Target: sulfite reductase from Alphaproteobacteria, possibly a single domain: MRNVITANRLEDGIVVYLGHTGDWTSDLAAARVVDSRHDLEALEKIAAAAVAACHVVGVYAMDVDLSSGKPMPKSVREKIRAAHRQTFKDLTEIEIR

Starting minibinder: QKSKKKLKEILSNLFKRLKSKKFLKNLIKFYLNDGSDDSEDLSEYEENLKEVIRAIKELLRKKVPDASDEDIDKSLDNFFKNIKKQL

Modelled complex:
């Protein structure tokens, strides 16, 4: 079992992952990976505090593949999220009004 | 009445965290069906907006467990309409 914690950052809605220092990063490769329930519970407590402070929403544990030496998504949904194609820069014409 | 007031307070505080005006305008457009004409390539972006809206509703349910789904939906609708007027 290999997990990272993912969420959406509330201030701009982008997909983020819980990093090694308790920070939230948009780069899945920089996410803290845990392989025990004990360590996952520690990460979930950090994430719950971030939810309570309204820094992130939609927190959940995501299963990852470490065969390449860094965490990789295992499903299409998670691949799409990690690619950040949902960023607003692809829709800049929305600012045209 | 009591849960609707609490929902309004929570949404007001949550709005203070929304720093990106661009993201906020897109949430408003998506939620109120003011969407753009660029629908072909919006599915991934629309799914992100859907996930954020769902997560906000889930947060509201946890903070106000007595609120019905209808109360939550009405509160979000009123909140986004009011902010749209201010933008």

Every structure and binding outcome here comes from computation, not measurement.

## Mutant 1: E51Q, A55H

Swapped into the starting design, our first parent, E51Q and A55H sharply impair predicted binding. In the parent's third helix, Glu51 forms a salt bridge with target Arg77, and Ala55 rests against target Val57. The mutant cannot be placed reliably, so lost charge and added bulk both remain suspects.

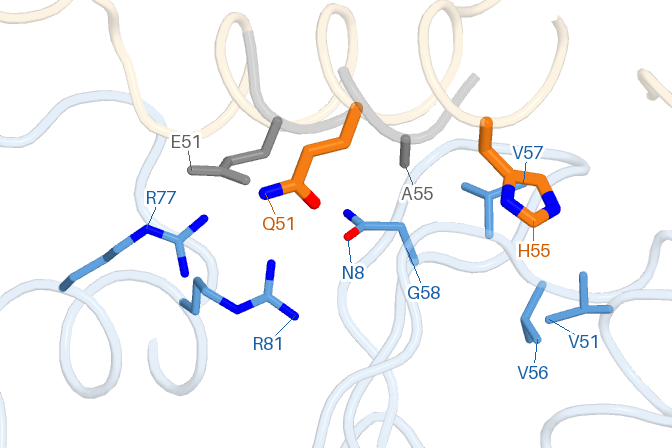
A55H and E51Q near target Val57 and Arg77, with old side chains gray, new ones orange and target residues blue. Only one of the repeated predictions is pictured each time, with dashes for its possible hydrogen bonds; a bond that most other predictions lack is treated as absent in the text.

## Mutant 2: Y45I, E51Q

When Y45I and E51Q are introduced into the parent, predicted binding is essentially unchanged. Binder position 45 trades target Gln86 and Phe88 for Leu91, while Gln51 still reaches target Arg77 through a hydrogen bond. Glutamine seems tolerable here, which points toward His55 as the problem in mutant 1.

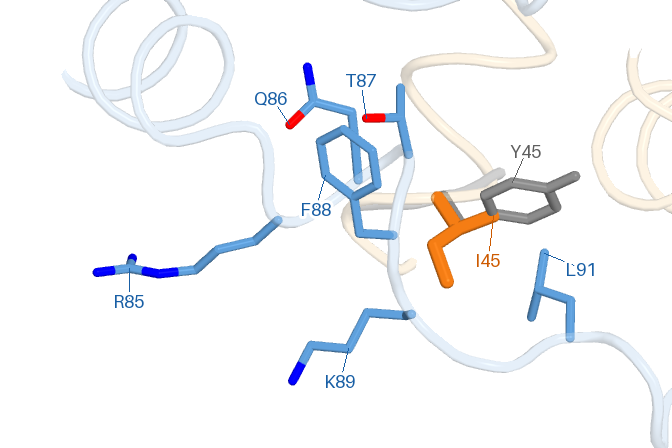
Y45I beside target Gln86, Phe88 and Leu91.

## Mutant 3: K19I, K22Q, N48L

Per the model, K19I, K22Q and N48L probably impair recognition severely. The parent's loop residue Lys19 pairs its backbone with target Glu11, while Lys22 has no lasting partner. Binder Asn48 hydrogen-bonds to target Asn8 and the Gly13 backbone, which leucine's side chain cannot do. That is a plausible cause, but no dependable complex emerges to test it.

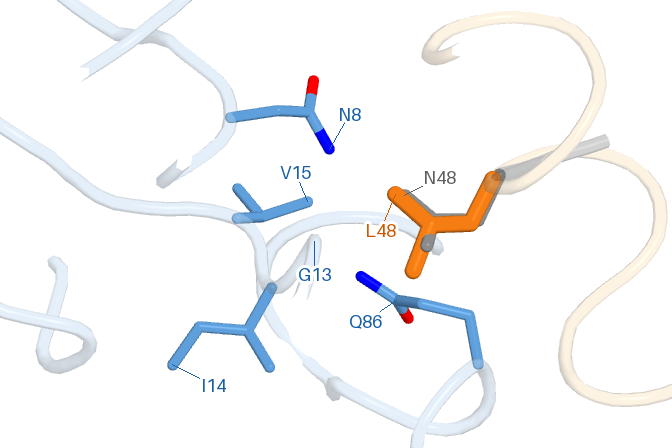
N48L, laid onto the parent's pose, near target Asn8, Gly13 and Gln86.

## Mutant 4: F23Y, L42K, E44A

Placed in the parent, F23Y, L42K and E44A greatly reduce predicted binding. Binder Phe23, in the second helix, lies over target Asp12 and Gly13; Glu44 meets target Ile80 and Arg85; Leu42 has no steady partner. The added hydroxyl or the truncated glutamate could matter, but the mutant's placement is too uncertain to say.

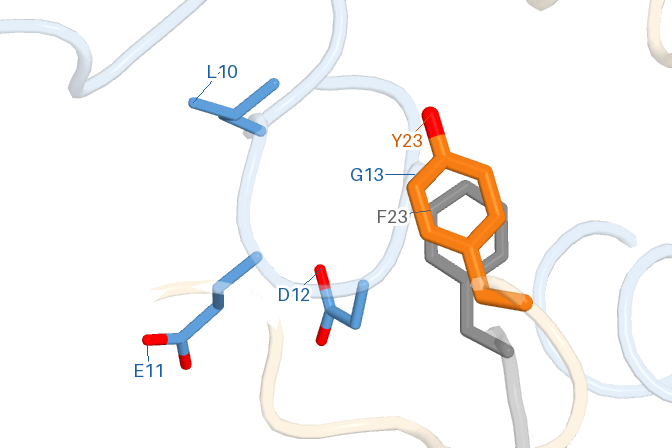
F23Y beside target Asp12 and Gly13.

## Mutant 5: R17P, K29D, E44D

When R17P, K29D and E44D enter the parent, predicted binding weakens, and no reliable arrangement is found. Binder Arg17, in the first helix, touches target Leu10 and Cys54 and hydrogen-bonds to the Ala53 backbone. Proline sacrifices that reach and may distort the helix. Aspartate also shortens binder position 44, whereas Lys29 has no regular contact to lose.

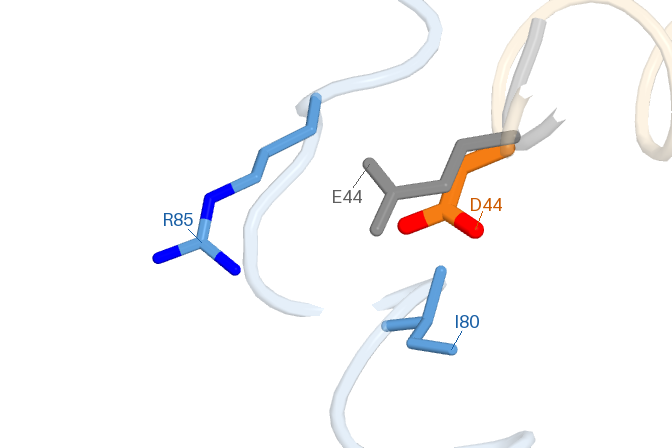
E44D, laid onto the parent's pose, near target Ile80 and Arg85.

## Mutant 6: L14V, A55G

Per the model, L14V and A55G probably enhance recognition greatly. Binder Val14 keeps leucine's contact with target Leu10, while Gly55 only grazes target Val57 and Gly58. Binder Ile56 now reaches target Leu10, and Lys63 hydrogen-bonds to the target's Ala52 backbone. Smaller side chains may let the third helix settle closer, though neither edit is tested alone. This mutant becomes the parent.

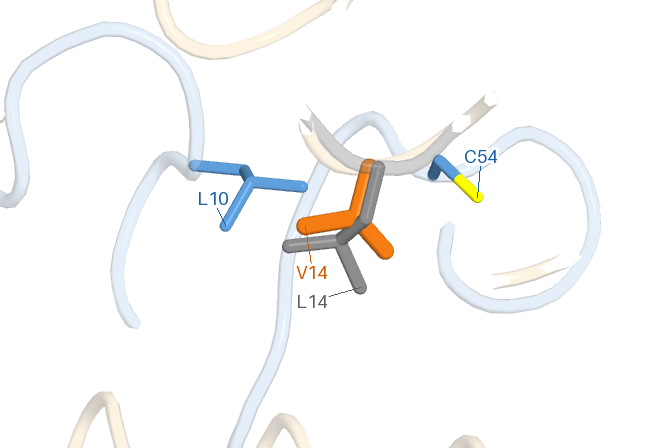
L14V beside target Leu10 and Cys54.

## Mutant 7: F23R, L42M

Swapped into the new parent, F23R and L42M sharply impair predicted binding, leaving no trustworthy complex. Binder Leu42 has no consistent target contact, so suspicion falls on position 23, where a flexible, charged chain replaces the flat ring covering target Asp12 and Gly13.

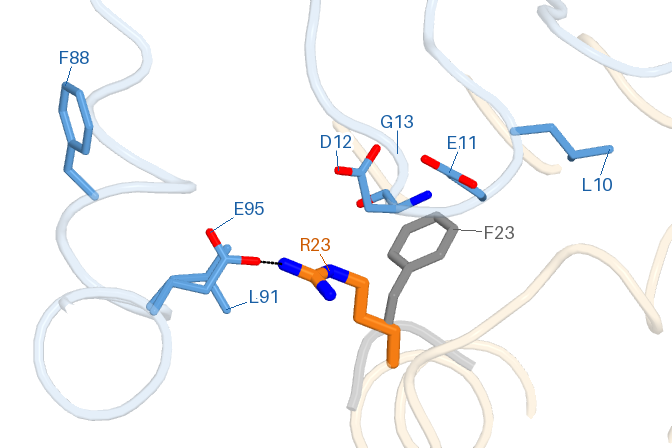
F23R near target Glu11, Asp12 and Gly13.

## Mutant 8: K25F, E58D

With K25F and E58D in the parent, predicted binding stays about level. Binder Lys25 and Glu58 only brush target Ile96 and Gly58, respectively, and their replacements hold no contact. An unfavorable approach between binder Arg54 and target Arg77 also disappears, without evident benefit.

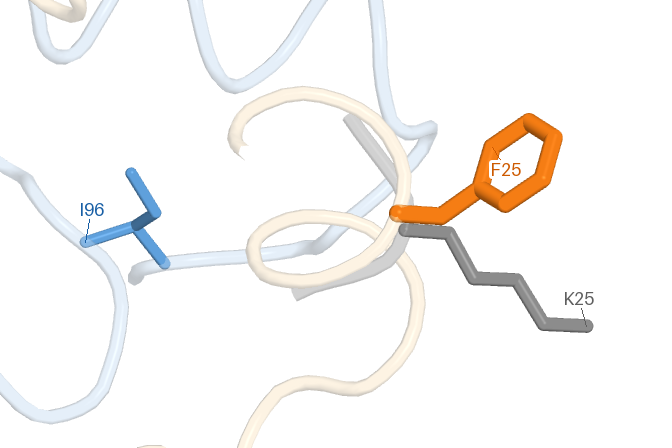
K25F near target Ile96.

## Mutant 9: F23M, L42V, E51R

The model suggests that F23M, L42V and E51R severely impair recognition. Binder Met23 still covers target Asp12 and Gly13, and Val42 stays uninvolved. Binder Arg51 hydrogen-bonds to target Tyr60 but brings positive charge beside target Arg77 and Arg81. Repulsion is a likely contributor, even though binder Glu47 takes over the salt bridge. Binder Ser20 also loses its backbone bond to target Glu11.

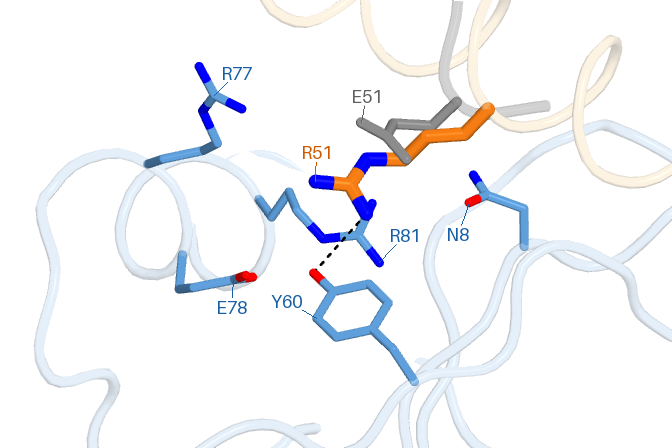
E51R among target Tyr60, Arg77 and Arg81.

## Mutant 10: K25R, L42T

Swapped into the parent, K25R and L42T do not appreciably alter predicted binding. Binder position 25 gives up its faint contact with target Ile96, and position 42 remains unengaged. This tolerance suggests that the earlier losses involving Leu42 owe more to the accompanying edits.

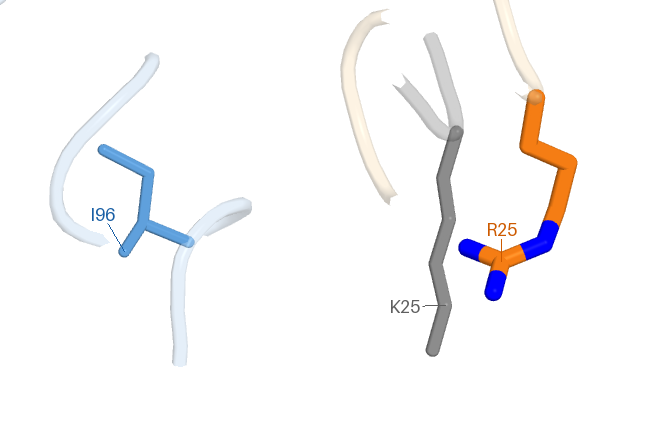
K25R near target Ile96.

## Mutant 11: E58L, L59R

When E58L and L59R are introduced, predicted binding is weakened. Binder Leu58 finds no partner. Arg59 replaces leucine's nonpolar contact with target Val51 by a hydrogen bond to its backbone, and touches target Cys54. Meanwhile, binder Lys19 loses its backbone bond to target Glu11, and Val52 leaves target Asn8, suggesting a shifted fit.

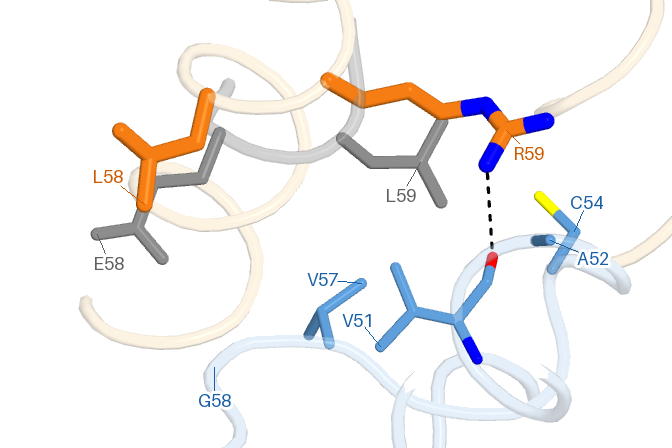
L59R and E58L near target Val51, Cys54 and Gly58.

## Mutant 12: V14I, K22S

Per the model, V14I and K22S probably impair recognition. Binder Ile14 touches target Leu10 just as valine does, and position 22 lacks a steady partner before and after. The extra carbon may fit poorly, but the contacts do not explain the decline.

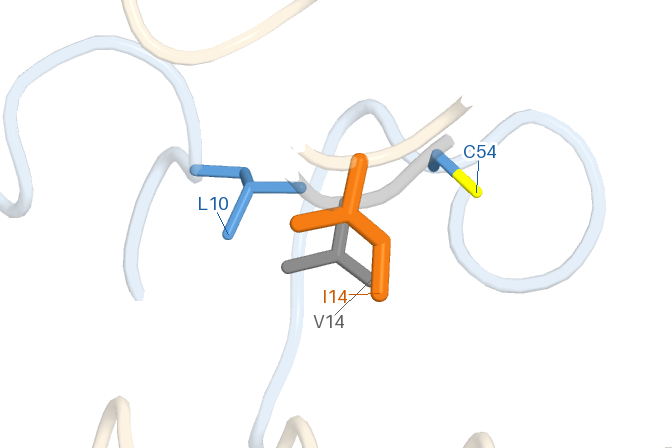
V14I beside target Leu10 and Cys54.

## Mutant 13: E44Y, L59F

Placed in the parent, E44Y and L59F reduce predicted binding. Binder Tyr44 retains target Ile80 but gives up Gln86 and the salt bridge that glutamate makes with Arg85 in this parent. Binder Phe59 spreads over target Val51, Ala52 and Cys54, yet Ile56 and Lys63 lose the contacts gained in mutant 6. The larger ring may prop the helix away.

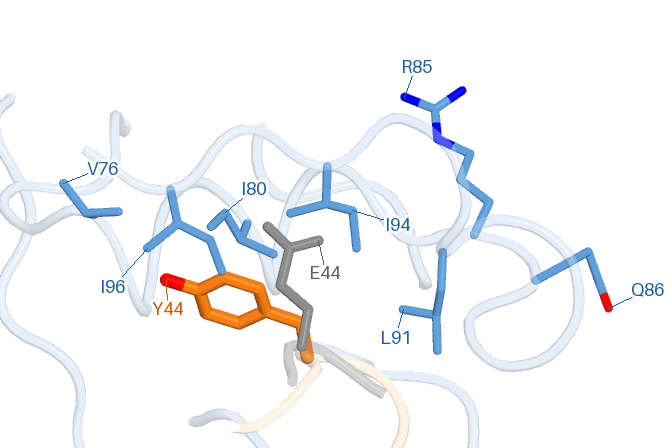
E44Y near target Ile80, Arg85 and Gln86.

## Mutant 14: L59Q, K63I

When L59Q and K63I enter the parent, predicted binding weakens. Binder Gln59 stays against target Val51 and hydrogen-bonds to its backbone, but Ile63 cannot reproduce lysine's bond to target Ala52. Binder Lys19 and Ser20 also lose their backbone bonds to target Glu11, so the disturbance seems to extend across the interface.

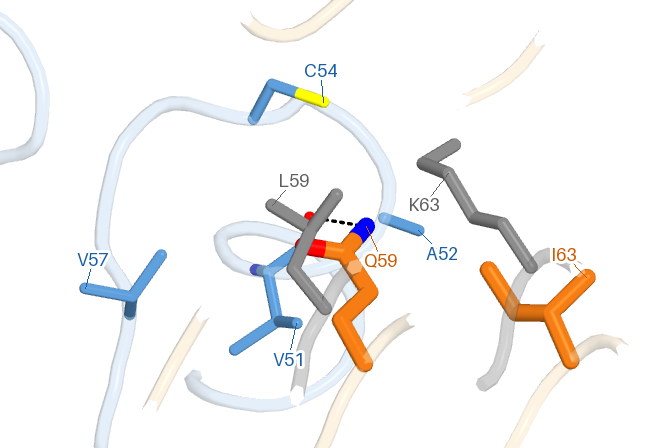
L59Q and K63I near target Val51 and Ala52.

## Mutant 15: R17F, F23Y, Y45Q

Per the model, R17F, F23Y and Y45Q probably impair recognition severely. Binder Phe17 still touches target Leu10 and Cys54 but loses His55 and arginine's hydrogen bonds to the Ala53 and Cys54 backbones. Binder Tyr23 adds target Phe88 to its contacts, while Gln45 only skims target Gln86, Asp90 and Leu91. The missing hydrogen bonds may matter, although F23Y also appears in mutant 4.

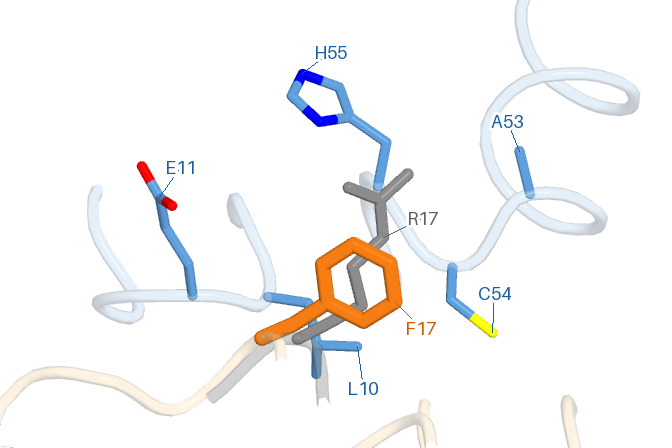
R17F near target Leu10, Ala53, Cys54 and His55.

## Mutant 16: L18I, V52N

Swapped into the parent, L18I and V52N boost predicted binding. Binder Ile18 preserves the contact with target Leu10. Asn52 stays against target Asn8 and adds a hydrogen bond to the Gly13 backbone, which valine's side chain cannot offer. Binder Glu51 gains a salt bridge with target Arg81, while Asn48 loses its bond to target Asn8. The new polar contacts plausibly outweigh that loss, and both edits carry forward.

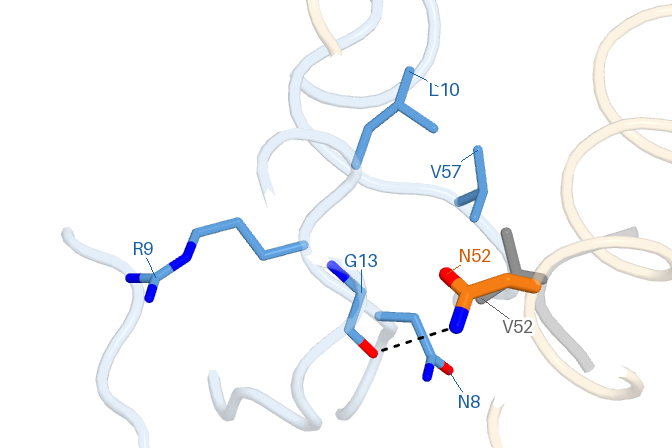
V52N beside target Asn8 and Gly13.

## Mutant 17: K22T, D37L, D41E

When K22T, D37L and D41E are introduced, predicted binding improves. Binder position 22 exchanges glancing contacts with target Lys89 and Asp90 for one with Glu95, and loop positions 37 and 41 remain unengaged. Binder Tyr45 and Asn48 lose contact with target Lys89 and Gln86, respectively. The contacts offer no clear reason for the gain. All three edits are kept.

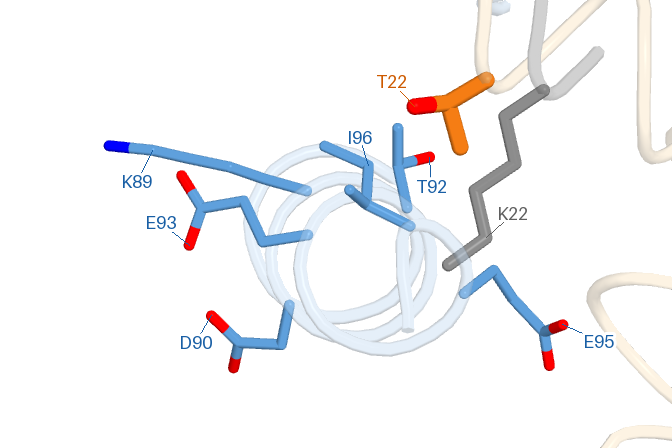
K22T near target Lys89, Asp90 and Glu95.

## The final design

Mutant 17 is the best overall, with a confidently modelled interface and far better predicted binding than the start. It carries L14V, L18I, K22T, D37L, D41E, V52N and A55G.

Final sequence: QKSKKKLKEILSNVFKRIKSKTFLKNLIKFYLNDGSLDSEELSEYEENLKENIRGIKELLRKKVPDASDEDIDKSLDNFFKNIKKQL

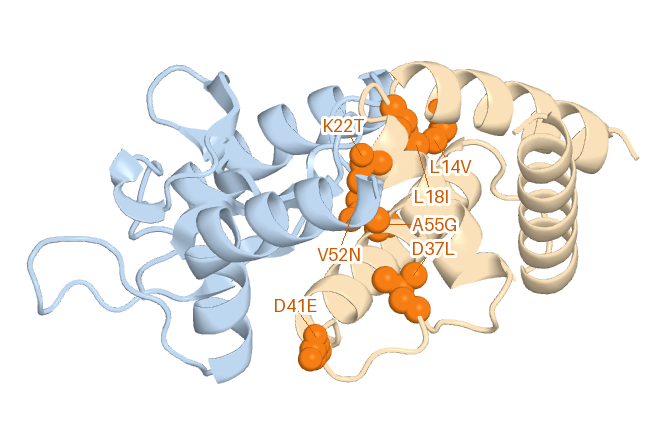
The final complex, with the target pale blue, the binder pale orange and side chains that differ from the start as orange spheres.

## What this target wants

The predictions favor compact nonpolar side chains around target Leu10, supplied by binder Val14, Ile18 and Ile56, with Arg17 reaching across to target Cys54. Binder Lys19 and Ser20 pair their backbones with target Glu11, and Phe23 covers target Asp12 and Gly13.

Along the binder's third helix, they favor amides at 48 and 52 for the target's Gly13 backbone, and glutamate at 51 for target Arg77 and Arg81, although glutamine appears tolerated. Binder Glu44 rests on target Ile80. Further along, the preferences are glycine at 55, leucine at 59 against target Val51, and lysine at 63 for the target's Ala52 backbone.

The models disfavor positive charge at binder position 51, bulk at 55, polar or larger residues at 59, and replacing Arg17, Phe23 or Glu44, while positions 25 and 42 look permissive. Because every mutant combines edits, each of these preferences remains an inference.